# Minibinder design against a DUF3783 domain-containing protein

A tryptophan on a helix near the end of the target chain is the landmark of this site, with side chains from the starting binder's second and third helices gathered around its ring. The target is a DUF3783 domain-containing protein from a Thermoplasmatota archaeon, and the binder is an 81-residue helical minibinder. All structures and binding outcomes here are computed predictions, not measurements.

Target sequence: MNPGILVYGYDKHDADLICESITQTLQKPIFVTSAVDNESETINSLIDQQHQNKFEEKNTKIIMFISIKNEEIQQILKVFPINVKRPIFCGLTKHNISWPFTDLQEHLLEEQSYWEQQKSTN

Starting binder sequence: NVEEIIEKAYAIIEQVMEKLKELADEGDVSEDLLYFLYDQGEVELLEVFSQIEDEEKRKRYRFIIFSLYRRLFERVKAKAQ

Predicted complex (target, then binder):
Amino acid sequence: MNPGILVYGYDKHDADLICESITQTLQKPIFVTSAVDNESETINSLIDQQHQNKFEEKNTKIIMFISIKNEEIQQILKVFPINVKRPIFCGLTKHNISWPFTDLQEHLLEEQSYWEQQKSTN
Amino acid sequence: NVEEIIEKAYAIIEQVMEKLKELADEGDVSEDLLYFLYDQGEVELLEVFSQIEDEEKRKRYRFIIFSLYRRLFERVKAKAQ
Repeated sequence: MNPGILVYGYDKHDADLICESITQTLQKPIFVTSAVDNESETINSLIDQQHQNKFEEKNTKIIMFISIKNEEIQQILKVFPINVKRPIFCGLTKHNISWPFTDLQEHLLEEQSYWEQQKSTN
Repeated sequence: NVEEIIEKAYAIIEQVMEKLKELADEGDVSEDLLYFLYDQGEVELLEVFSQIEDEEKRKRYRFIIFSLYRRLFERVKAKAQ
């Protein structure tokens, strides 16, 4: 599978900044897919890219890394654009590839809420 | 059987925690990378628990194992700061 990202919740301008940063960091082409207007599709279907990518600002921001090594992800995170709101970062696995994007989104939001709650109870 | 499934879950937790501790010991590790690896482990655990056919046992072991996993992750995050 070729390296790529699923990006969600950024307008076109911010999505382009993110894609440029990742492409520059990896020094190789990556594919980009968006779940906007296709949130009920599985991750596998979104990776197949039978849809035209749409970029819209959403409250929830998600970036999924696809077939990118952990060492490369660490570098991407270190140089992630500072003036773009940080997303929830996740990776493609053999298990979540069959999930509808809505299930991925719910899972990540539930996790974020758990860890944010832990901070506020200090 | 359930015992073998639970042994898989503990093995997953051990592998994830060993990786996270190595990163925390190296210093200057991003919190985003820690959560990224934690989430990958959690997704694998969810798959392992789906193999428990008895719904009551599945919910009980999921609660016990995730409570442990989350507490161990808290310790790693504290060390990384």

Each trial makes one or more swaps in the current lead, the best binder so far. Swaps carry forward only when the variant becomes the new lead.

## Around the target's tryptophans

Trial 1. Here's what L46->T is predicted to do to this binder: it lowers affinity sharply. L46, on binder helix 2, only grazes target W99 and H107, and threonine keeps no steady contact. So small a loss hardly explains the result, especially as binder Y38 gains a hydrogen bond to target E111. The polar, beta-branched threonine may support the helix less well.

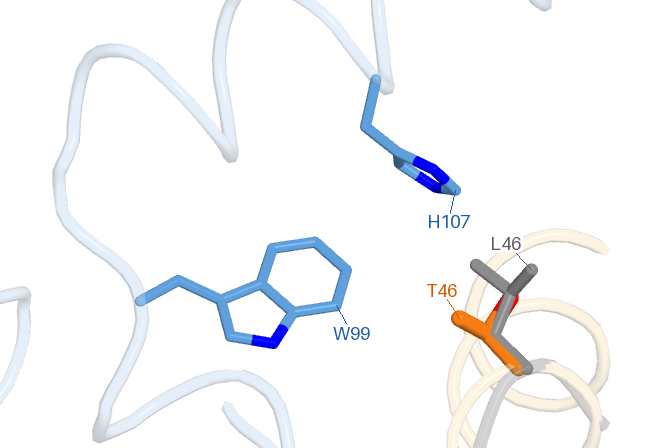
L46->T beside target W99 and H107, with the old side chain in gray, the new one in orange and target residues in blue. Throughout, dashed lines are the polar contacts of just the one model drawn; only those that persist from model to model count as bonds in the text.

Trial 2. The likely effect of Y38->F, F73->S and E74->G is that binding gets weaker. All three binder positions start against target W115. F38 stays there, but S73 scarcely reaches the ring and G74 lets go, while binder R70 loses its salt bridge to target E111. Thinner packing around the tryptophan is a plausible cause, though no single swap can be blamed.

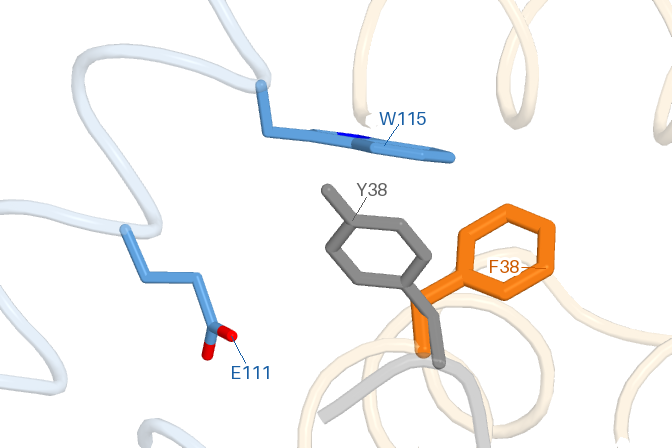
Y38->F shown with target E111 and W115.

Trial 3. R70->H, F73->G and E74->I — predicted call: far worse. In the current lead, these helix 3 residues lie against target W115, and R70 also meets target Y114 and pairs with target E111. The variant cannot be placed reliably, so its contacts are unknown. Giving up a long cation and an aromatic ring together probably strips this patch of much of its hold.

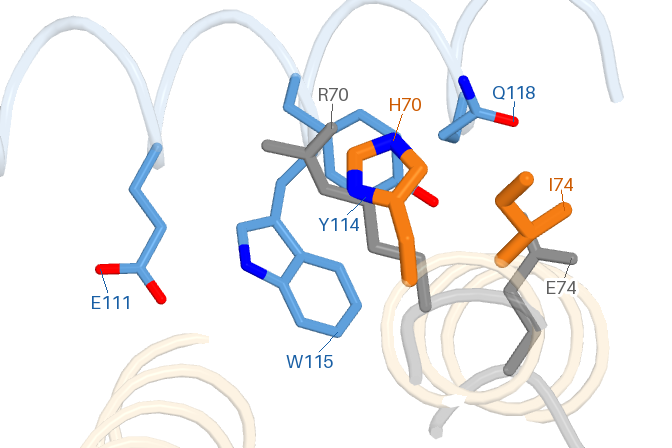
R70->H and E74->I near target E111, Y114, W115 and Q118.

Trial 4. Judged against the current lead, K19->R, E47->Y and F73->H confer about the same predicted binding. Binder position 19 still brushes target N70, Y47 rests on target H95 as the glutamate did, and H73 keeps a ring against target W115. Binder Y35, Y38 and K77 slip off that tryptophan, but Y38 gains a hydrogen bond to target E111 and binder L46 settles on target W99. These gains and losses may cancel.

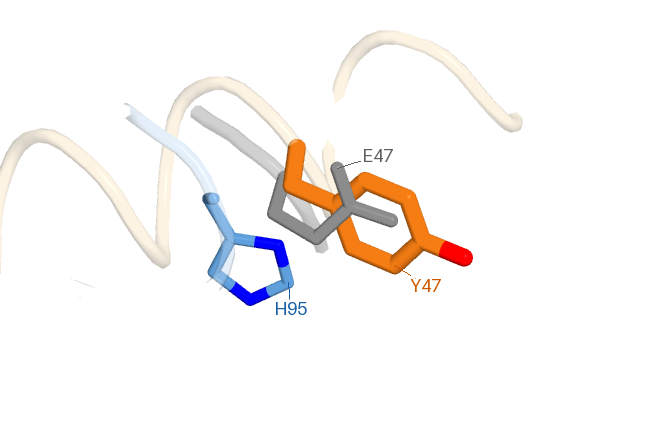
E47->Y next to target H95.

Trial 5. Here's what L37->N, Y38->F and R70->E do to this binder: they greatly lower its predicted affinity. N37 skims target N70 as the leucine did, and F38 stays on target W115. E70 keeps its aromatic neighbours and hydrogen-bonds to target Y114, but the salt bridge to target E111 is gone, and binder D39 now sits close to that acid. Excess negative charge is a likely contributor.

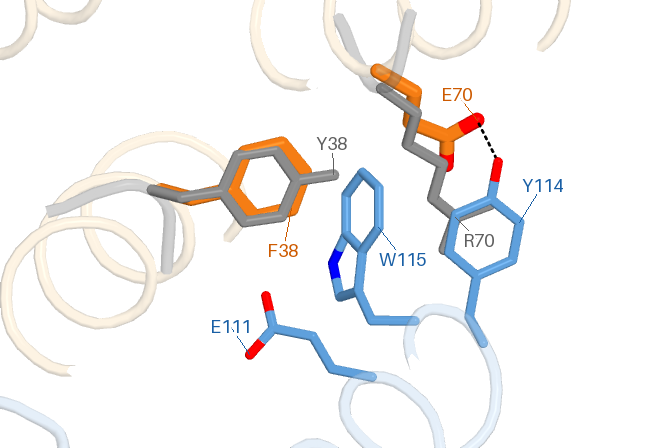
R70->E and Y38->F with target E111, Y114 and W115.

## The hydrophobic patch at target F65 and the flank at W115

Trial 6. The likely effect of S30->E, L33->I and F36->W is that binding gets much weaker. In the current lead, F36 nestles among target F65, I73, C90 and G91, L33 lies on target Q74 and L77, and S30 just reaches the latter. No trustworthy bound arrangement emerges for the variant. Tryptophan may be too bulky for this patch, but the other swaps could share the blame.

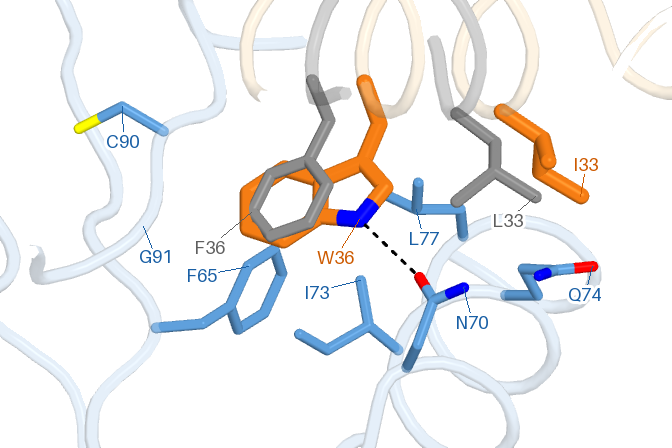
F36->W and L33->I among target F65, I73, Q74, L77, C90 and G91.

Trial 7. F36->D, Q40->Y and E74->I — computed call: far worse. The binder's placement is again uncertain. Aspartate would bring a charge into the nonpolar site that F36 fills, which is usually costly. Tyrosine also adds bulk where Q40 lightly meets target N70 and G91 to T93, and isoleucine changes a neighbour of target W115, so the causes cannot be separated.

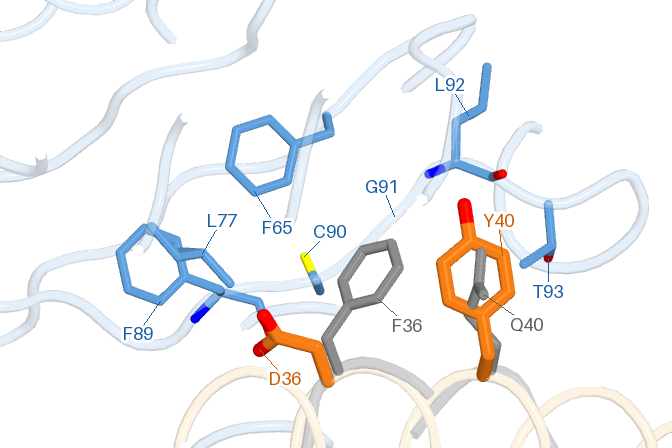
F36->D and Q40->Y, with the variant laid onto the earlier design's pose, near target F65, F89, C90, G91, L92 and T93.

Trial 8. Judged against the current lead, F73->T confers greatly diminished predicted binding. The phenylalanine lies against target W115, whereas threonine hardly reaches it, and binder R70 comes off that ring too. New contacts from binder E31 and L34 to the tryptophan do not make up the loss. This lone swap suggests that an aromatic ring matters at 73. Since the serine variant of trial 2 suffers less, threonine's branching may add a cost.

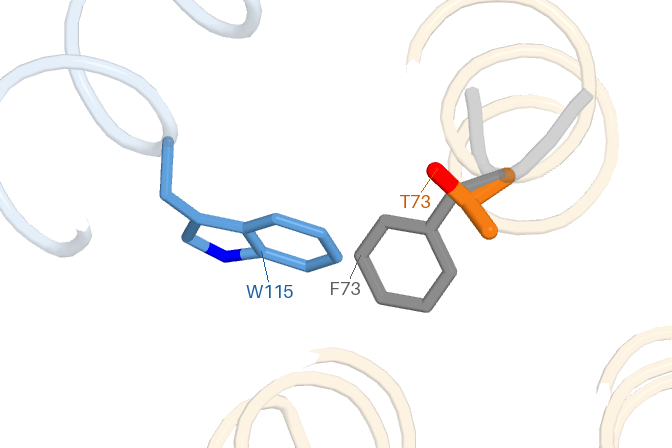
F73->T facing target W115.

Trial 9. Here's what Y35->L does to this binder: it lowers the computed affinity. Both side chains sit against target W115, and no contact changes elsewhere. The contacts do not explain the drop.

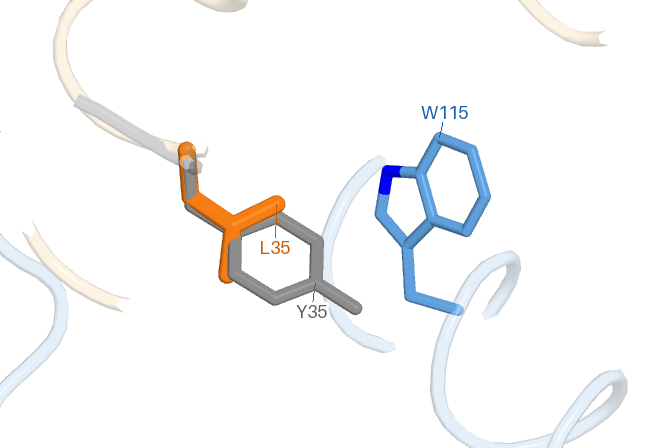
Y35->L alongside target W115.

Trial 10. The likely effect of E31->D, F36->M and E74->R is that binding gets much weaker. The binder adopts a different pose. M36 keeps target F65 and G91 and adds L92, but loses I73 and C90. Binder position 31, once in faint contact with target K119, now makes a backbone hydrogen bond to target E111 with their negative charges close together, and binder R74 leaves target W115. With the pose changed, no one contact accounts for the loss.

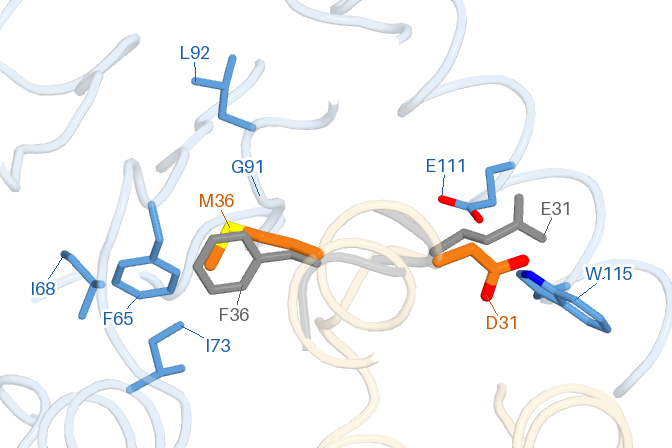
F36->M and E31->D, with the old binder laid onto the new pose, near target F65, I73, G91, L92, E111 and W115.

## The charged rims at target E111 and R86

Trial 11. E42->Q — predicted call: better. Binder E42 lies against target H107 and E111, putting acid beside acid. Glutamine fills the same space without the charge and hydrogen-bonds to target E111. Binder Y38 also gains a hydrogen bond to that glutamate, and binder L46 closes onto target W99. Relief of repulsion is the likeliest reason for the gain. This variant becomes the current lead.

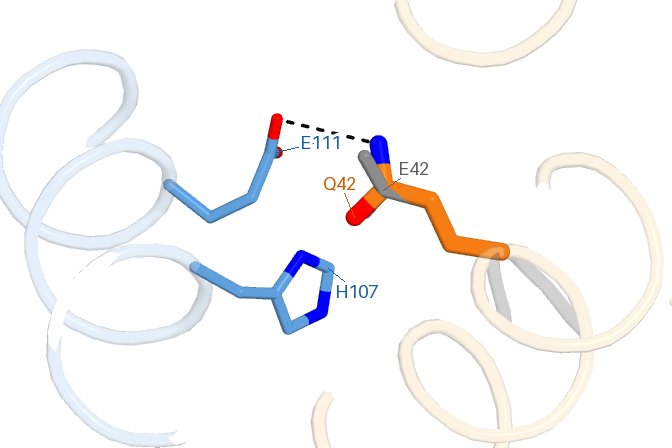
E42->Q beside target H107 and E111.

Trial 12. Judged against the current lead, S30->P, D32->E and E74->A confer improved predicted binding. Where the loop serine only grazes target L77, proline lies across target Q74, L77 and K78, and may also stiffen the entry to binder helix 2. E32 preserves the salt bridge to target R86 and the contacts with target L77 and F89, while A74 still meets target W115. Proline makes the clearest change in contacts, but its share is not isolated. All three swaps carry forward.

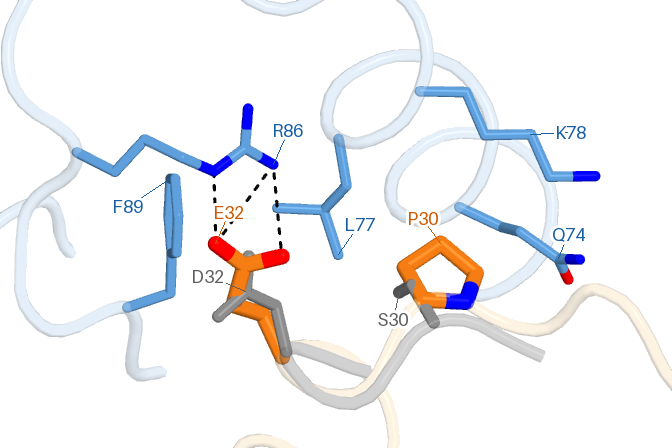
D32->E and S30->P with target Q74, L77, K78, R86 and F89.

Trial 13. Here's what D39->E, R70->K and A74->G are expected to do to this binder: they lower affinity steeply. E39 keeps the hydrogen bond to target H107, but its longer chain brings a negative charge up to target E111. Binder Y38 loses its hydrogen bond there, and binder Q42 loses its snug fit. K70 retains the arginine's contacts, including the salt bridge, while G74 nearly loses target W115. Renewed repulsion and a helix-loosening glycine are both plausible causes.

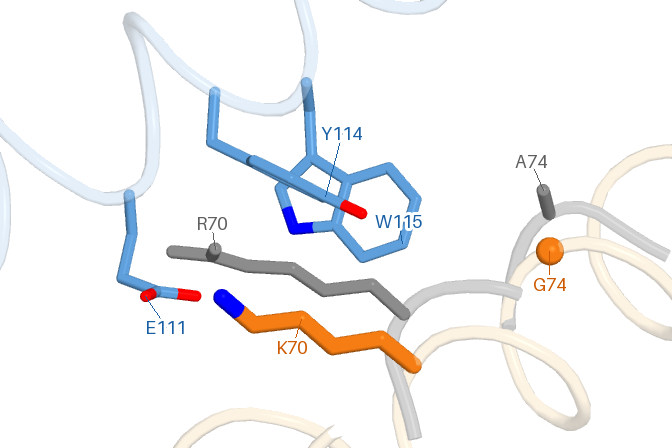
R70->K and A74->G near target E111, Y114 and W115.

Trial 14. The likely effect of P30->N, R70->W and K77->L is that binding gets far weaker. Of the proline's partners, N30 keeps only target L77. Binder W70 and L77 still touch target W115, but tryptophan cannot form the salt bridge to target E111. That glutamate also loses its hydrogen bonds from binder Y38 and Q42 and ends up near binder D39. Both ends of the interface appear to suffer.

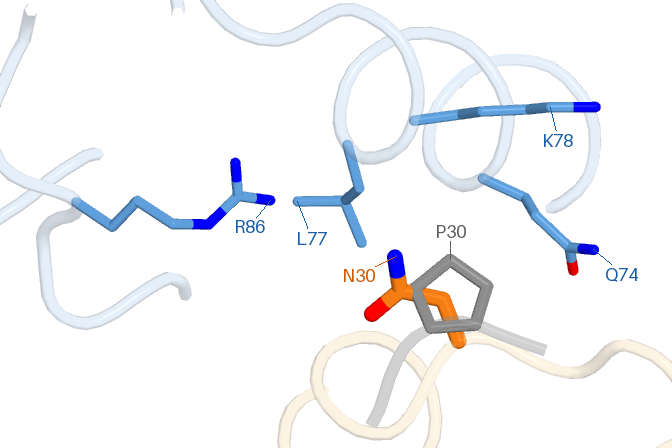
P30->N shown with target Q74, L77, K78 and R86.

Trial 15. E32->W, E44->N and K77->L — modelled call: far worse. W32 spreads over target L77, F80, R86 and F89 but gives up the salt bridge to the arginine. Nearby, binder D28 loses its salt bridge to target K78, and binder P30 lifts off target Q74 and L77. N44 releases target H95, while the binder's new leucine stays on target W115. Added bulk seems a poor trade for these charge pairs and loop contacts.

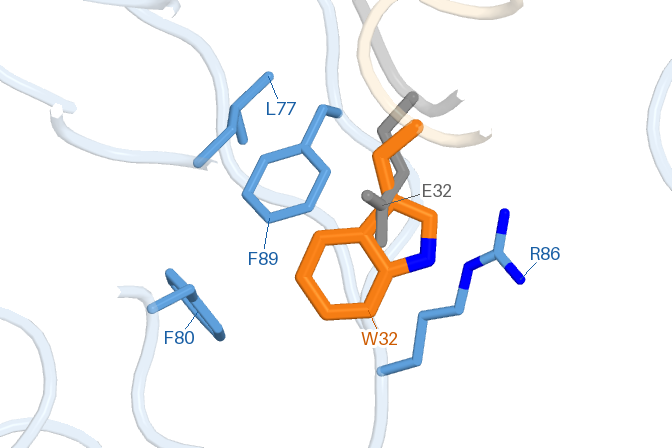
E32->W among target L77, F80, R86 and F89.

Trial 16. Judged against the current lead, P30->E, Y35->S and Q42->V confer no clear change in predicted binding. E30 keeps the proline's partners and adds a backbone hydrogen bond to target Q74, as does binder D28. S35 leaves target W115, and V42 retains target H107 but not E111. Gains at the loop may offset these losses, and valine still keeps position 42 uncharged. The swaps are not kept.

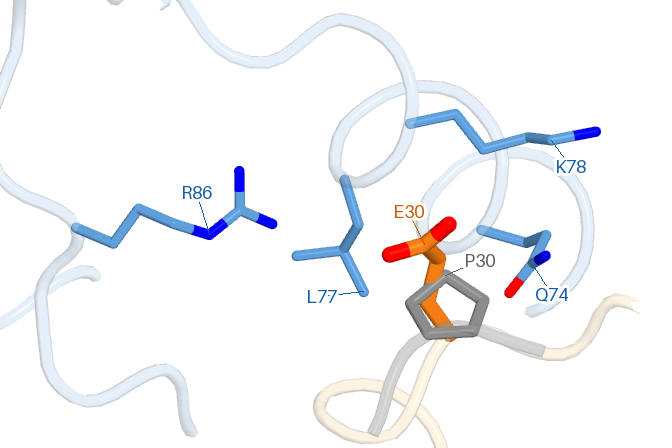
P30->E beside target Q74, L77, K78 and R86.

## Along the contact face of binder helix 2

Trial 17. Here's what V43->E does to this binder: it lowers predicted affinity. Valine sits against T93 and W99 of the target. Glutamate hydrogen-bonds to target T93 and N96 and touches H95 and W99, but binder L46 comes off that tryptophan. The new bonds may not repay the cost of partly burying a charge and disturbing nonpolar packing.

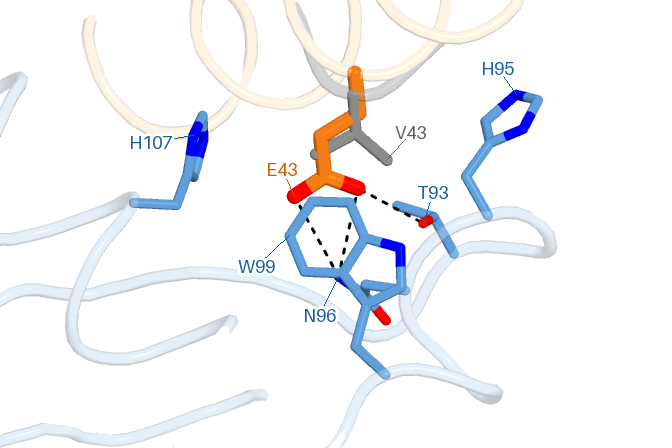
V43->E with target T93, H95, N96, W99 and H107.

Trial 18. The likely effect of E26->I, F36->I and F73->Y is that binding gets stronger. I36 keeps target F65 and C90 and trades I73 and G91 for F89, while binder L33 shifts from target Q74 onto N70 and I73. Binder Y73 keeps a ring on target W115, although binder K77 leaves it. Position 26 has no lasting target contact either way. A better fit in the hydrophobic patch is plausible, but no swap is tested alone. All three carry forward.

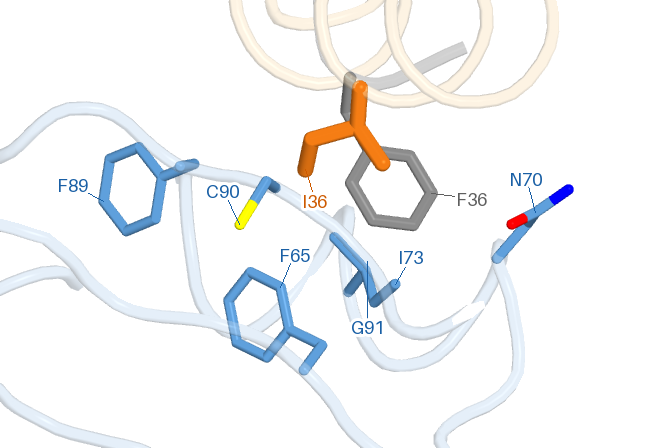
F36->I among target F65, N70, I73, F89, C90 and G91.

Trial 19. Y35->L, Y38->F and Q42->E — predicted call: worse. L35 rests on target W115, which Y35 only brushes in the current lead. F38 lacks the hydroxyl that bonds to target E111, and E42 replaces a hydrogen bond to that acid with a like charge. Binder D28 and P30 also lose target K78, despite new contacts from binder L23 nearby. The outcome agrees with trials 9 and 11, and the lead stands.

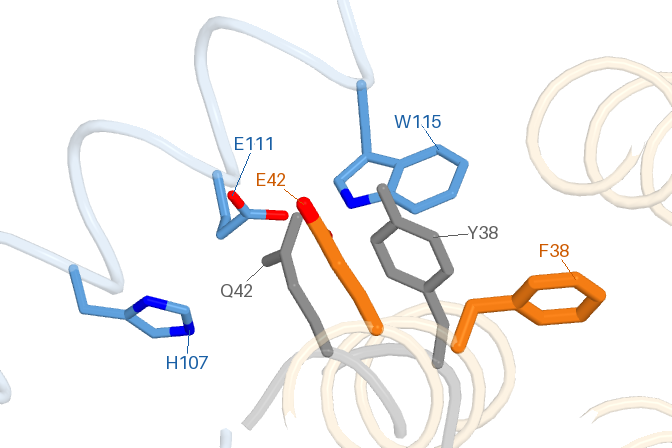
Q42->E and Y38->F near target H107, E111 and W115.

## The whole interface

The best design is the lead from trial 18, which is predicted to bind far better than the start, with a confidently modelled interface. It carries E26->I, S30->P, D32->E, F36->I, E42->Q, F73->Y and E74->A.

Final binder sequence: NVEEIIEKAYAIIEQVMEKLKELADIGDVPEELLYILYDQGQVELLEVFSQIEDEEKRKRYRFIIFSLYRRLYARVKAKAQ

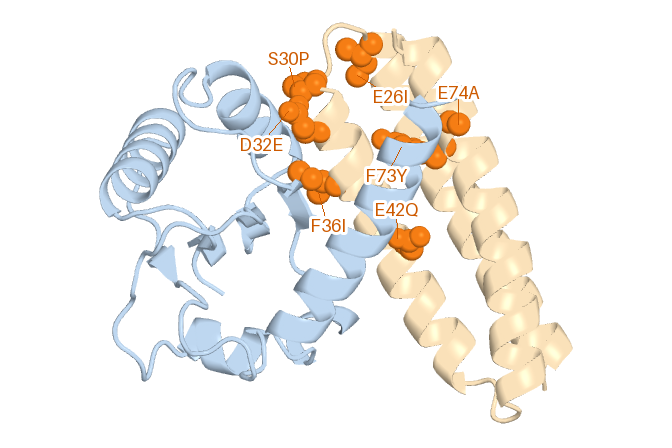
The whole final complex, with the target in pale blue, the binder in pale orange and the side chains that differ from the start as orange spheres.

Around target E111, the predictions favor a binder that offers hydrogen-bond donors and a positive charge: Y38, Q42 and R70, with the short D39 bonded to target H107. An acid at binder position 42 is disfavored on its own. Every variant that replaces R70 fares far worse, though always alongside other swaps.

Against target W115, they favor a ring at binder position 73, where phenylalanine, tyrosine and histidine all appear workable and threonine is costly. Alanine suffices at 74, while glycine appears there only in poorer variants. At 35, tyrosine does better than leucine, although serine is tolerated in one combination.

For the patch at target F65, they favor isoleucine or phenylalanine at binder position 36, with L33 beside it. Combinations that put tryptophan, aspartate or methionine at 36 fall far behind. At the adjoining rim, the favored binder pairs acids at 28 and 32 with target K78 and R86, and lays residue 30, as proline or perhaps glutamate, along the target helix. Near target W99, the predictions favor keeping binder V43 and L46 nonpolar, avoiding glutamate at the first and threonine at the second.